# Side-chain changes in a minibinder against a DUF1893 protein

The surface covered by the binder was largely helical, with a hydrophobic patch of proline, alanine, isoleucine and phenylalanine set among charged side chains, many of them lysines. It belonged to the target, a DUF1893 domain-containing protein from a Candidatus Bathyarchaeota archaeon. The 87-residue minibinder met this surface with helices 3 and 4 and the loop preceding helix 3.

Target sequence: MDDPQIAAYELKSRDVNLLIVKNGSVLYQSSDPGIAGFLRAIDECGPDLYSSTVADKIVGRAVAMLCLYCKIRYVYAVSMTEGAHKLLTEMNVPHISETYIQKLMNRQGTDLCPFERAIKGINDPEEAYKILKKFSTEIKMKASNPFQIEPSRLG

Starting binder sequence: NPGKTDEELIAEMEAEVNELLKSPALDPEVRRMIRKALAEASEESDAKDVLYIAKGRLLYIRDKAKTPEARRAISEVASKVLDKILN

Structure prediction before any mutation:
Amino acid sequence: MDDPQIAAYELKSRDVNLLIVKNGSVLYQSSDPGIAGFLRAIDECGPDLYSSTVADKIVGRAVAMLCLYCKIRYVYAVSMTEGAHKLLTEMNVPHISETYIQKLMNRQGTDLCPFERAIKGINDPEEAYKILKKFSTEIKMKASNPFQIEPSRLG
Amino acid sequence: NPGKTDEELIAEMEAEVNELLKSPALDPEVRRMIRKALAEASEESDAKDVLYIAKGRLLYIRDKAKTPEARRAISEVASKVLDKILN
């Protein structure tokens, strides 16, 4: 099997959210929510991500920008947003997805993914990476979870 | 518990950024980038996009600031914008 075939197979057989393959071997995997797994892969793997293959359950424009930043050679997705598909196509990154969706929502399905919003209008992958990384770091430093919506109280 | 309206949160963010723009710690290029970022964010029709775009742009611009004082000033406003996002 080539690297794209290994990545797609192992993503599903291991039932993880993110799986990265290089030179016929699994380089990284994660079941962290959102883009946290990919950001940690960048921290831990660094240059080893260059020209690797990414398989991810859900590829939005934020994940696509991280792929461009890391110079990923091939992207496999279970679900891909139209914005991610357009971006990877324009940048000549080979990719395939099982399904296409319009937008990426938060885990509860109540709002758009905050990372997709934060990089709206950003076209430079390095700029996108820096925004995503810094936003993720500040979220961890705050007392409340920014992806958690508290119920309204009756007045 | 109803929080502030999106319009109120946006007005507060704009006030914080405009106060930041008065800081003598900012060099001219950083000041120009912040003005552009505020203008871009404020043109968005979705109120949440306004706040998230402003936040993301401020974090990016902070790295371009040449002094610790400028970076601190930008970071303080970026943190307040995140508080408004979290409402």
């Amino acid at each position: 099997m080539d690297d794209p075939q290994i990545a797609a197979y192992e993503l599903k057989s291991r039932d993880v959210n993110l799986l990265i393959v290089k030179n016929g071997s699994v380089l990284y995997q994660s079941s962290d929510p959102g883009i946290a797994g990919f950001l940690r892969a960048i921290d831990e793997c660094g240059p080893d991500l260059y020209s690797s293959t990414v398989a991810d359950k859900i590829v939005g424009r934020a994940v696509a920008m991280l792929c461009l930043y890391c110079k990923i050679r091939y992207v496999y997705a279970v679900s891909m947003t139209e914005g991610a598909h357009k971006l990877l196509t324009e940048m000549n990154v080979p990719h395939i997805s099982e399904t296409y969706i319009q937008k990426l929502m938060n885990r509860q399905g109540t709002d758009l993914c905050p990372f997709e919003r934060a990089i709206k209008g950003i076209n430079d992958p390095e700029e996108a990476y820096k925004i995503l990384k810094k936003f993720s770091t500040e979220i961890k430093m705050k007392a409340s979870n920014p992806f958690q919506i508290e119920p309204s109280r009756l007045g | 518990n109803p929080g502030k309206t999106d319009e109120e949160l946006i007005a507060e963010m704009e006030a914080e950024v405009n106060e930041l723009l008065k800081s003598p710690a900012l060099d001219p290029e950083v000041r120009r980038m912040i003005r552009k970022a505020l203008a871009e964010a404020s043109e968005e029709s979705d109120a949440k996009d306004v706040l998230y775009i402003a936040k993301g742009r401020l974090l990016y611009i902070r790295d371009k600031a040449k002094t610790p004082e400028a970076r601190r000033a930008i970071s303080e406003v970026a943190s307040k914008v995140l508080d408004k996002i979290l409402n």

All structures were computer models, and effects on binding were predicted from them rather than measured. Each mutant was made from the best design so far and compared with it.

## Helix 3 and the hydrophobic patch

The first mutant, R57F, had a far lower predicted affinity than the starting design. Arg57, in binder helix 3, had donated a hydrogen bond to the backbone of target Lys120 and rested against target Ile122. With phenylalanine, the binder could not be placed reliably. A ring can cover a hydrophobic neighbour but cannot donate that bond, which may explain the loss.

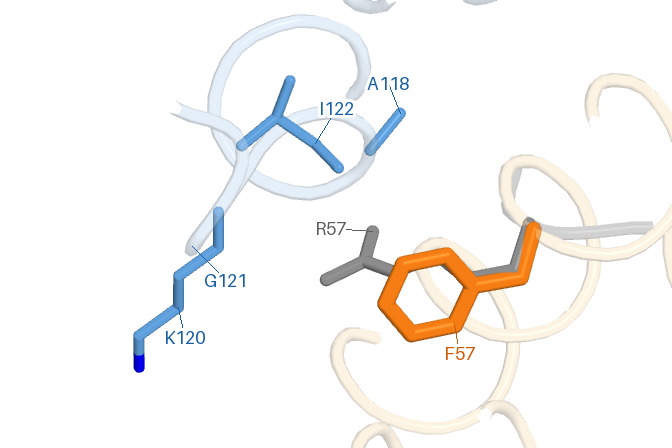
R57F laid onto the earlier design's pose near target Lys120 and Ile122, with the old side chain gray, the new one orange and target residues blue. These views use one predicted model apiece and draw its polar contacts as dashes; the text goes by what most predictions agree on, which may be fewer bonds.

For G56L, the predicted effect was strongly negative. Binder Gly56 had only grazed target Ala118 and Ile131, and the mutant gave no dependable model of the complex. Although those neighbours were hydrophobic, helix 3 probably approached them too closely to leave room for leucine.

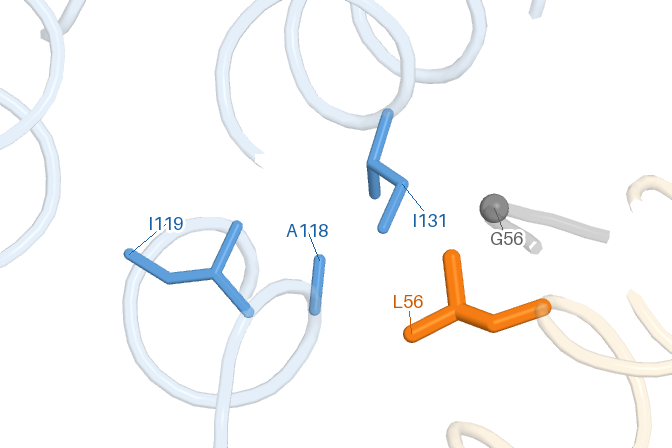
G56L with target Ala118, Ile119 and Ile131.

Y60V left predicted affinity essentially unchanged. Valine lay against target Glu127 and Ile131 as the tyrosine had, although binder Leu59 lost contact with target Phe135. The ring and hydroxyl thus seemed dispensable at this point on helix 3, but the change brought no gain and was not kept.

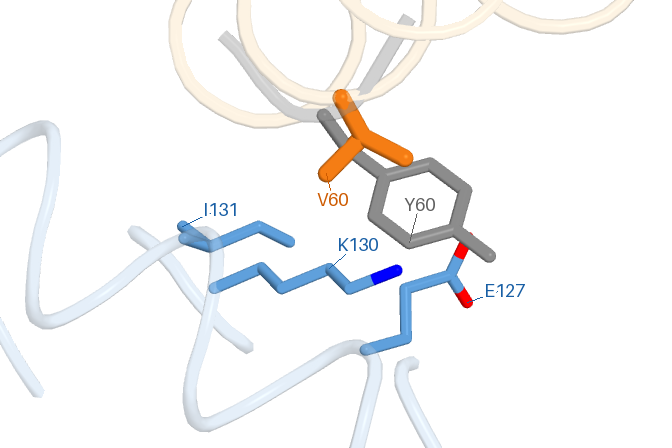
Y60V with target Glu127, Lys130 and Ile131.

Predicted affinity was much lower with K55R. Binder Lys55 had leaned on target Phe135 and formed a salt bridge with target Glu138, whereas the mutant had no well-defined binding arrangement. Since the charge was preserved, the bulkier guanidinium group may have fitted poorly beside the target's ring.

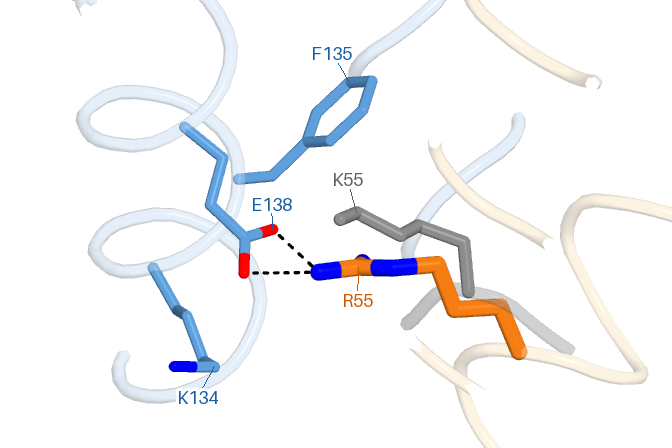
K55R with target Lys134, Phe135 and Glu138.

## The periphery and the middle of helix 3

A70G had a positive predicted effect, and this mutant became the best design so far. Position 70, in binder helix 4, made no lasting contact with the target as either alanine or glycine. The contacts did not explain the gain.

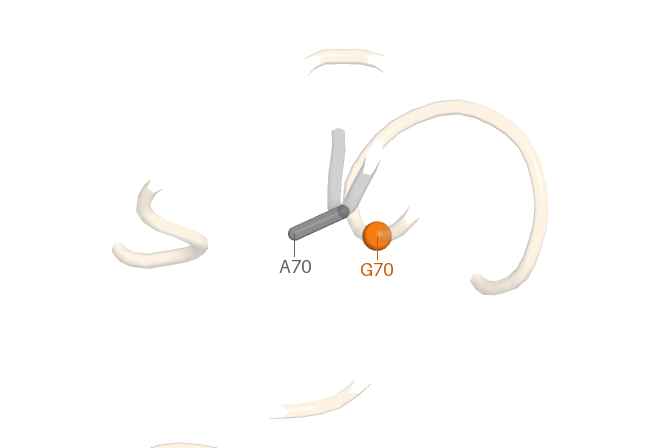
A70G, with no target residue close enough to be drawn.

On the Gly70 background, G56K lowered predicted affinity sharply. The light contact of glycine with target Ala118 and Ile131 gave way to a complex that could not be modelled with confidence. A flexible, charged residue had now fared like a branched, hydrophobic one, suggesting that the constraint was space.

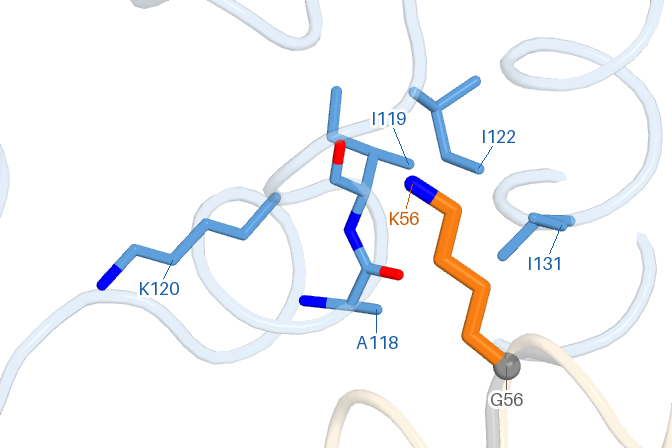
G56K laid onto the earlier design's pose near target Ala118, Ile122 and Ile131.

The predicted effect of R57L was large and negative. Leucine could in principle have replaced the packing of arginine against target Ile122, but not its hydrogen bond to the Lys120 backbone. No reliable complex emerged, again implying that hydrophobic contact alone was insufficient here.

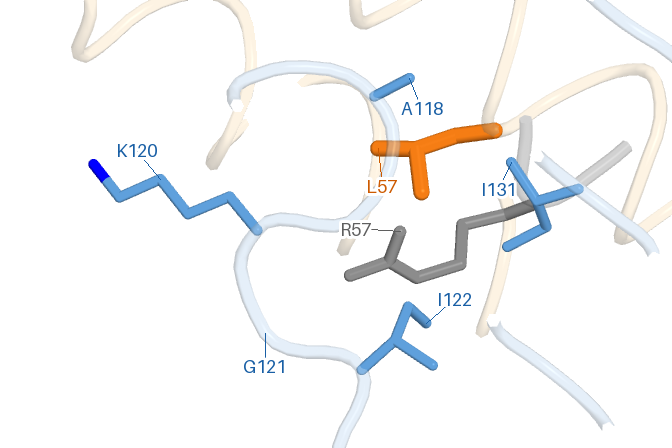
R57L with target Ala118, Lys120 and Ile122.

## Contacts along the target helix bearing Lys134 and Lys142

S79H was about neutral for predicted affinity and was not carried forward. Ser79, in binder helix 4, had been hydrogen-bonded to target Lys142 in the starting model, while histidine only brushed Glu138 and Lys142. Binder Leu59 gained packing against target Glu138, and binder Arg62 a salt bridge to it, but binder Leu82 lost contact with target Phe135. These shifts may have offset one another.

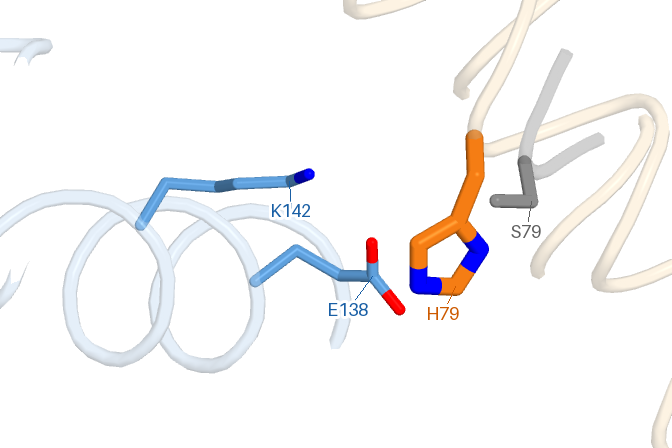
S79H with target Glu138 and Lys142.

With D63E, predicted affinity fell steeply. Asp63, in binder helix 3, had formed a salt bridge with target Lys134, and the mutant's position on the target was uncertain. Glutamate carries the same charge one methylene farther out, so the pairing may have depended on reach as well as charge.

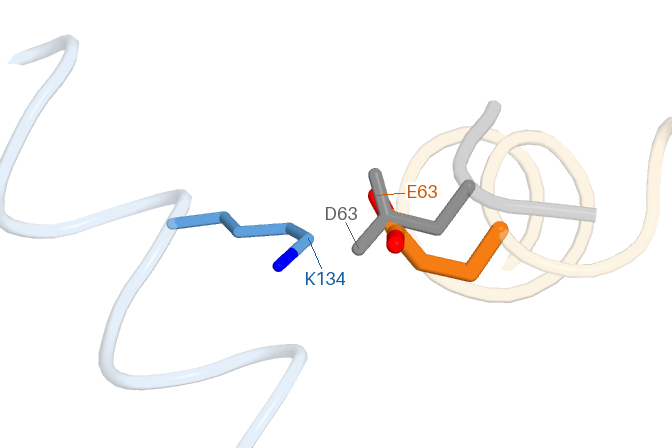
D63E with target Lys134.

I85V gave a higher predicted affinity and joined A70G in the best design so far. Ile85, in binder helix 4, had made marginal contact with target Phe135, and the shorter valine made no persistent contact. Binder Lys55 gained packing against target Glu138, but binder Lys64 came near the like-charged target Lys130. Binder Ser79 also lost a hydrogen bond to target Lys142, and binder Leu82 its packing against target Phe135 and Glu138. This mixture offered no clear reason for the improvement.

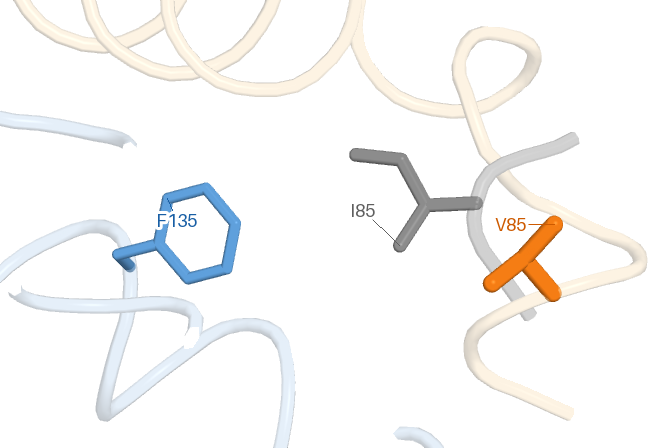
I85V with target Phe135.

## The hydrophobic patch and its neighbouring loop

L59D had a strongly negative predicted effect. Leu59, in binder helix 3, had sat against target Lys134 and Phe135, and with aspartate no convincing complex was obtained. An acid might have paired with the lysine, but removing hydrophobic cover from Phe135 and putting a charge beside it probably cost more.

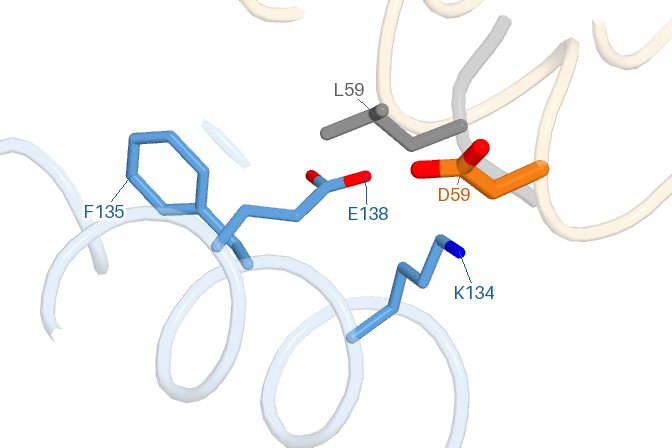
L59D with target Lys134, Phe135 and Glu138.

The Y52S mutant was far lower in predicted affinity. Binder Tyr52 had spanned target Pro114, Arg117 and Phe135, whereas the serine mutant could not be positioned with any certainty. So small a side chain presumably could not replace the broad packing surface of the ring.

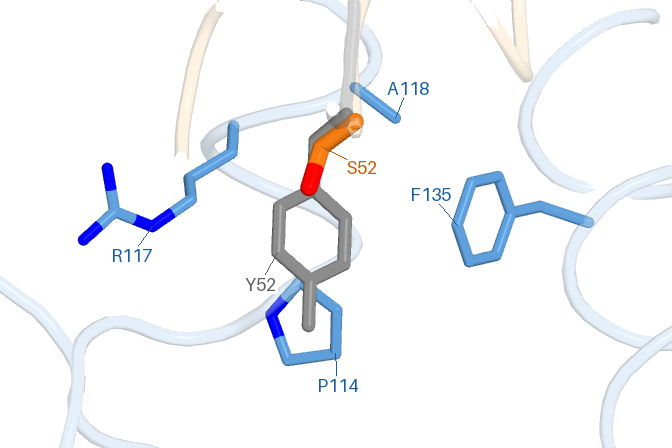
Y52S laid onto the earlier design's pose near target Pro114, Arg117 and Phe135.

R57I greatly reduced predicted affinity. In the best design so far, binder Arg57 was hydrogen-bonded to the backbone of target Ala118 as well as Lys120, and lay against Ile122. Isoleucine, like phenylalanine and leucine, yielded no trustworthy arrangement. Together, these mutants pointed to a need for a long side chain that could donate hydrogen bonds to backbone carbonyls.

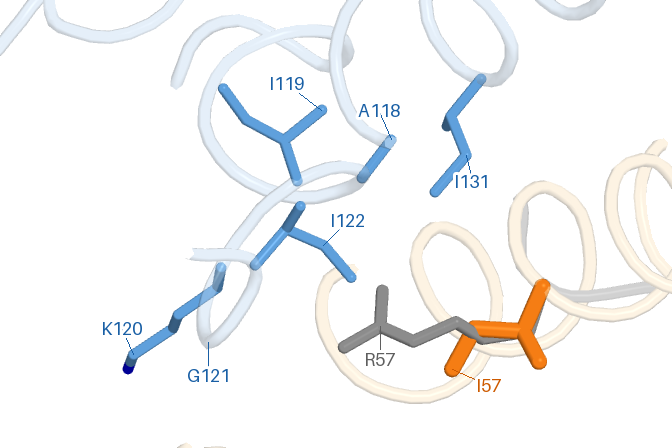
R57I laid onto the earlier design's pose near target Ala118, Lys120 and Ile122.

## The charged borders at Glu138 and Lys120

The predicted effect of S79N was negative. Binder Ser79 by then made only glancing contact with target Glu138 and Lys142, and asparagine retained just the one with Glu138. Binder Leu82 and Leu86 gained packing against target Glu138 and Lys142, respectively, so the contacts did not clearly account for the decline.

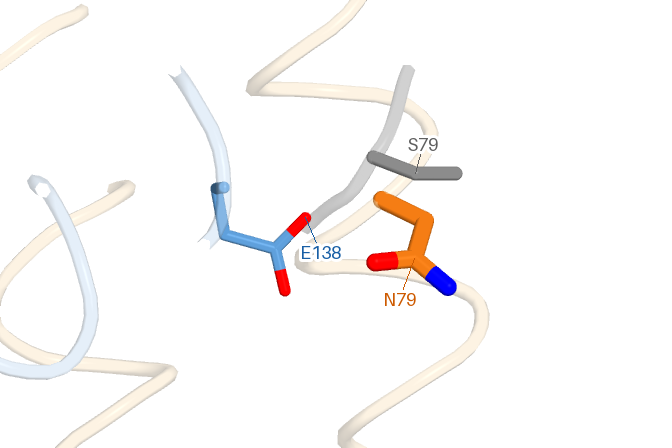
S79N with target Glu138.

Predicted affinity was far higher with K55V, and the change was carried forward. Valine kept the contact with target Phe135 while giving up the lysine's packing and salt bridge with Glu138. Binder Leu59 gained contact with target Glu138, binder Ser79 recovered its hydrogen bond to target Lys142, and binder Leu82 returned to target Phe135. A compact hydrophobic residue may have let both helices settle against the target, a reading consistent with the opposite outcome for the larger arginine.

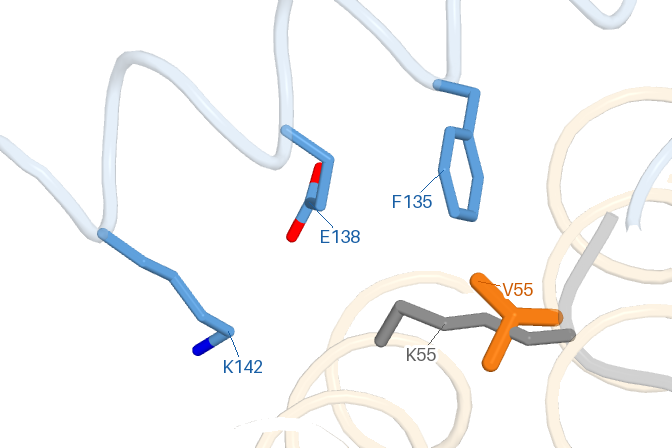
K55V with target Phe135, Glu138 and Lys142.

I53T had a large negative predicted effect. Binder Ile53 had rested against target Lys120, whereas threonine formed a hydrogen bond to the backbone of target Arg117. Binder Arg57 also lost its bond to the backbone of target Ala118. The new polar contact apparently did not repay the lost packing and the disturbance one helical turn away.

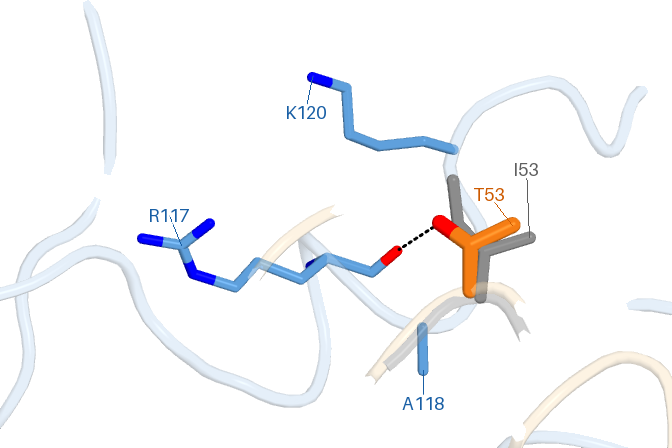
I53T with target Arg117, Ala118 and Lys120.

## The interface as a whole

The best design overall combined K55V, A70G and I85V. Its predicted affinity was far higher than that of the starting design, and its interface was modelled with confidence.

Final binder sequence: NPGKTDEELIAEMEAEVNELLKSPALDPEVRRMIRKALAEASEESDAKDVLYIAVGRLLYIRDKAKTPEGRRAISEVASKVLDKVLN

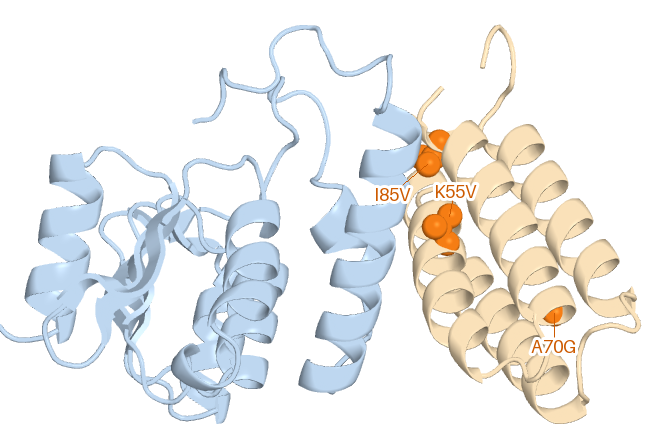
The whole final complex, with the target pale blue, the binder pale orange and the side chains that differ from the start as orange spheres.

The predictions favored an interface carried by binder helix 3. Around target Phe135, they preferred a broad ring at Tyr52, a compact hydrophobic residue at Val55 and a nonpolar one at Leu59. Toward the target's Lys120 loop, they favored hydrophobic Ile53, glycine at position 56 and Arg57 as a hydrogen-bond donor to the backbone. The short acid Asp63 suited target Lys134, while position 60 accepted tyrosine or valine. Gly70 and Val85 were favored without steady target contact.

Other contacts in the final model went untested. Binder Glu44, Asp46 and Asp49 paired with the basic patch of target Arg117 and Lys120, and binder Lys48 with target Asp111. On helix 4, Leu82, Asp83 and Leu86 gathered around target Lys142.

The predictions argued against large residues at binder position 56, hydrophobic replacements for Arg57, and small polar or acidic residues in place of the packing side chains at 52, 53 and 59. They also disfavored asparagine at 79 and longer side chains at 55 and 63, even when the charge was conserved.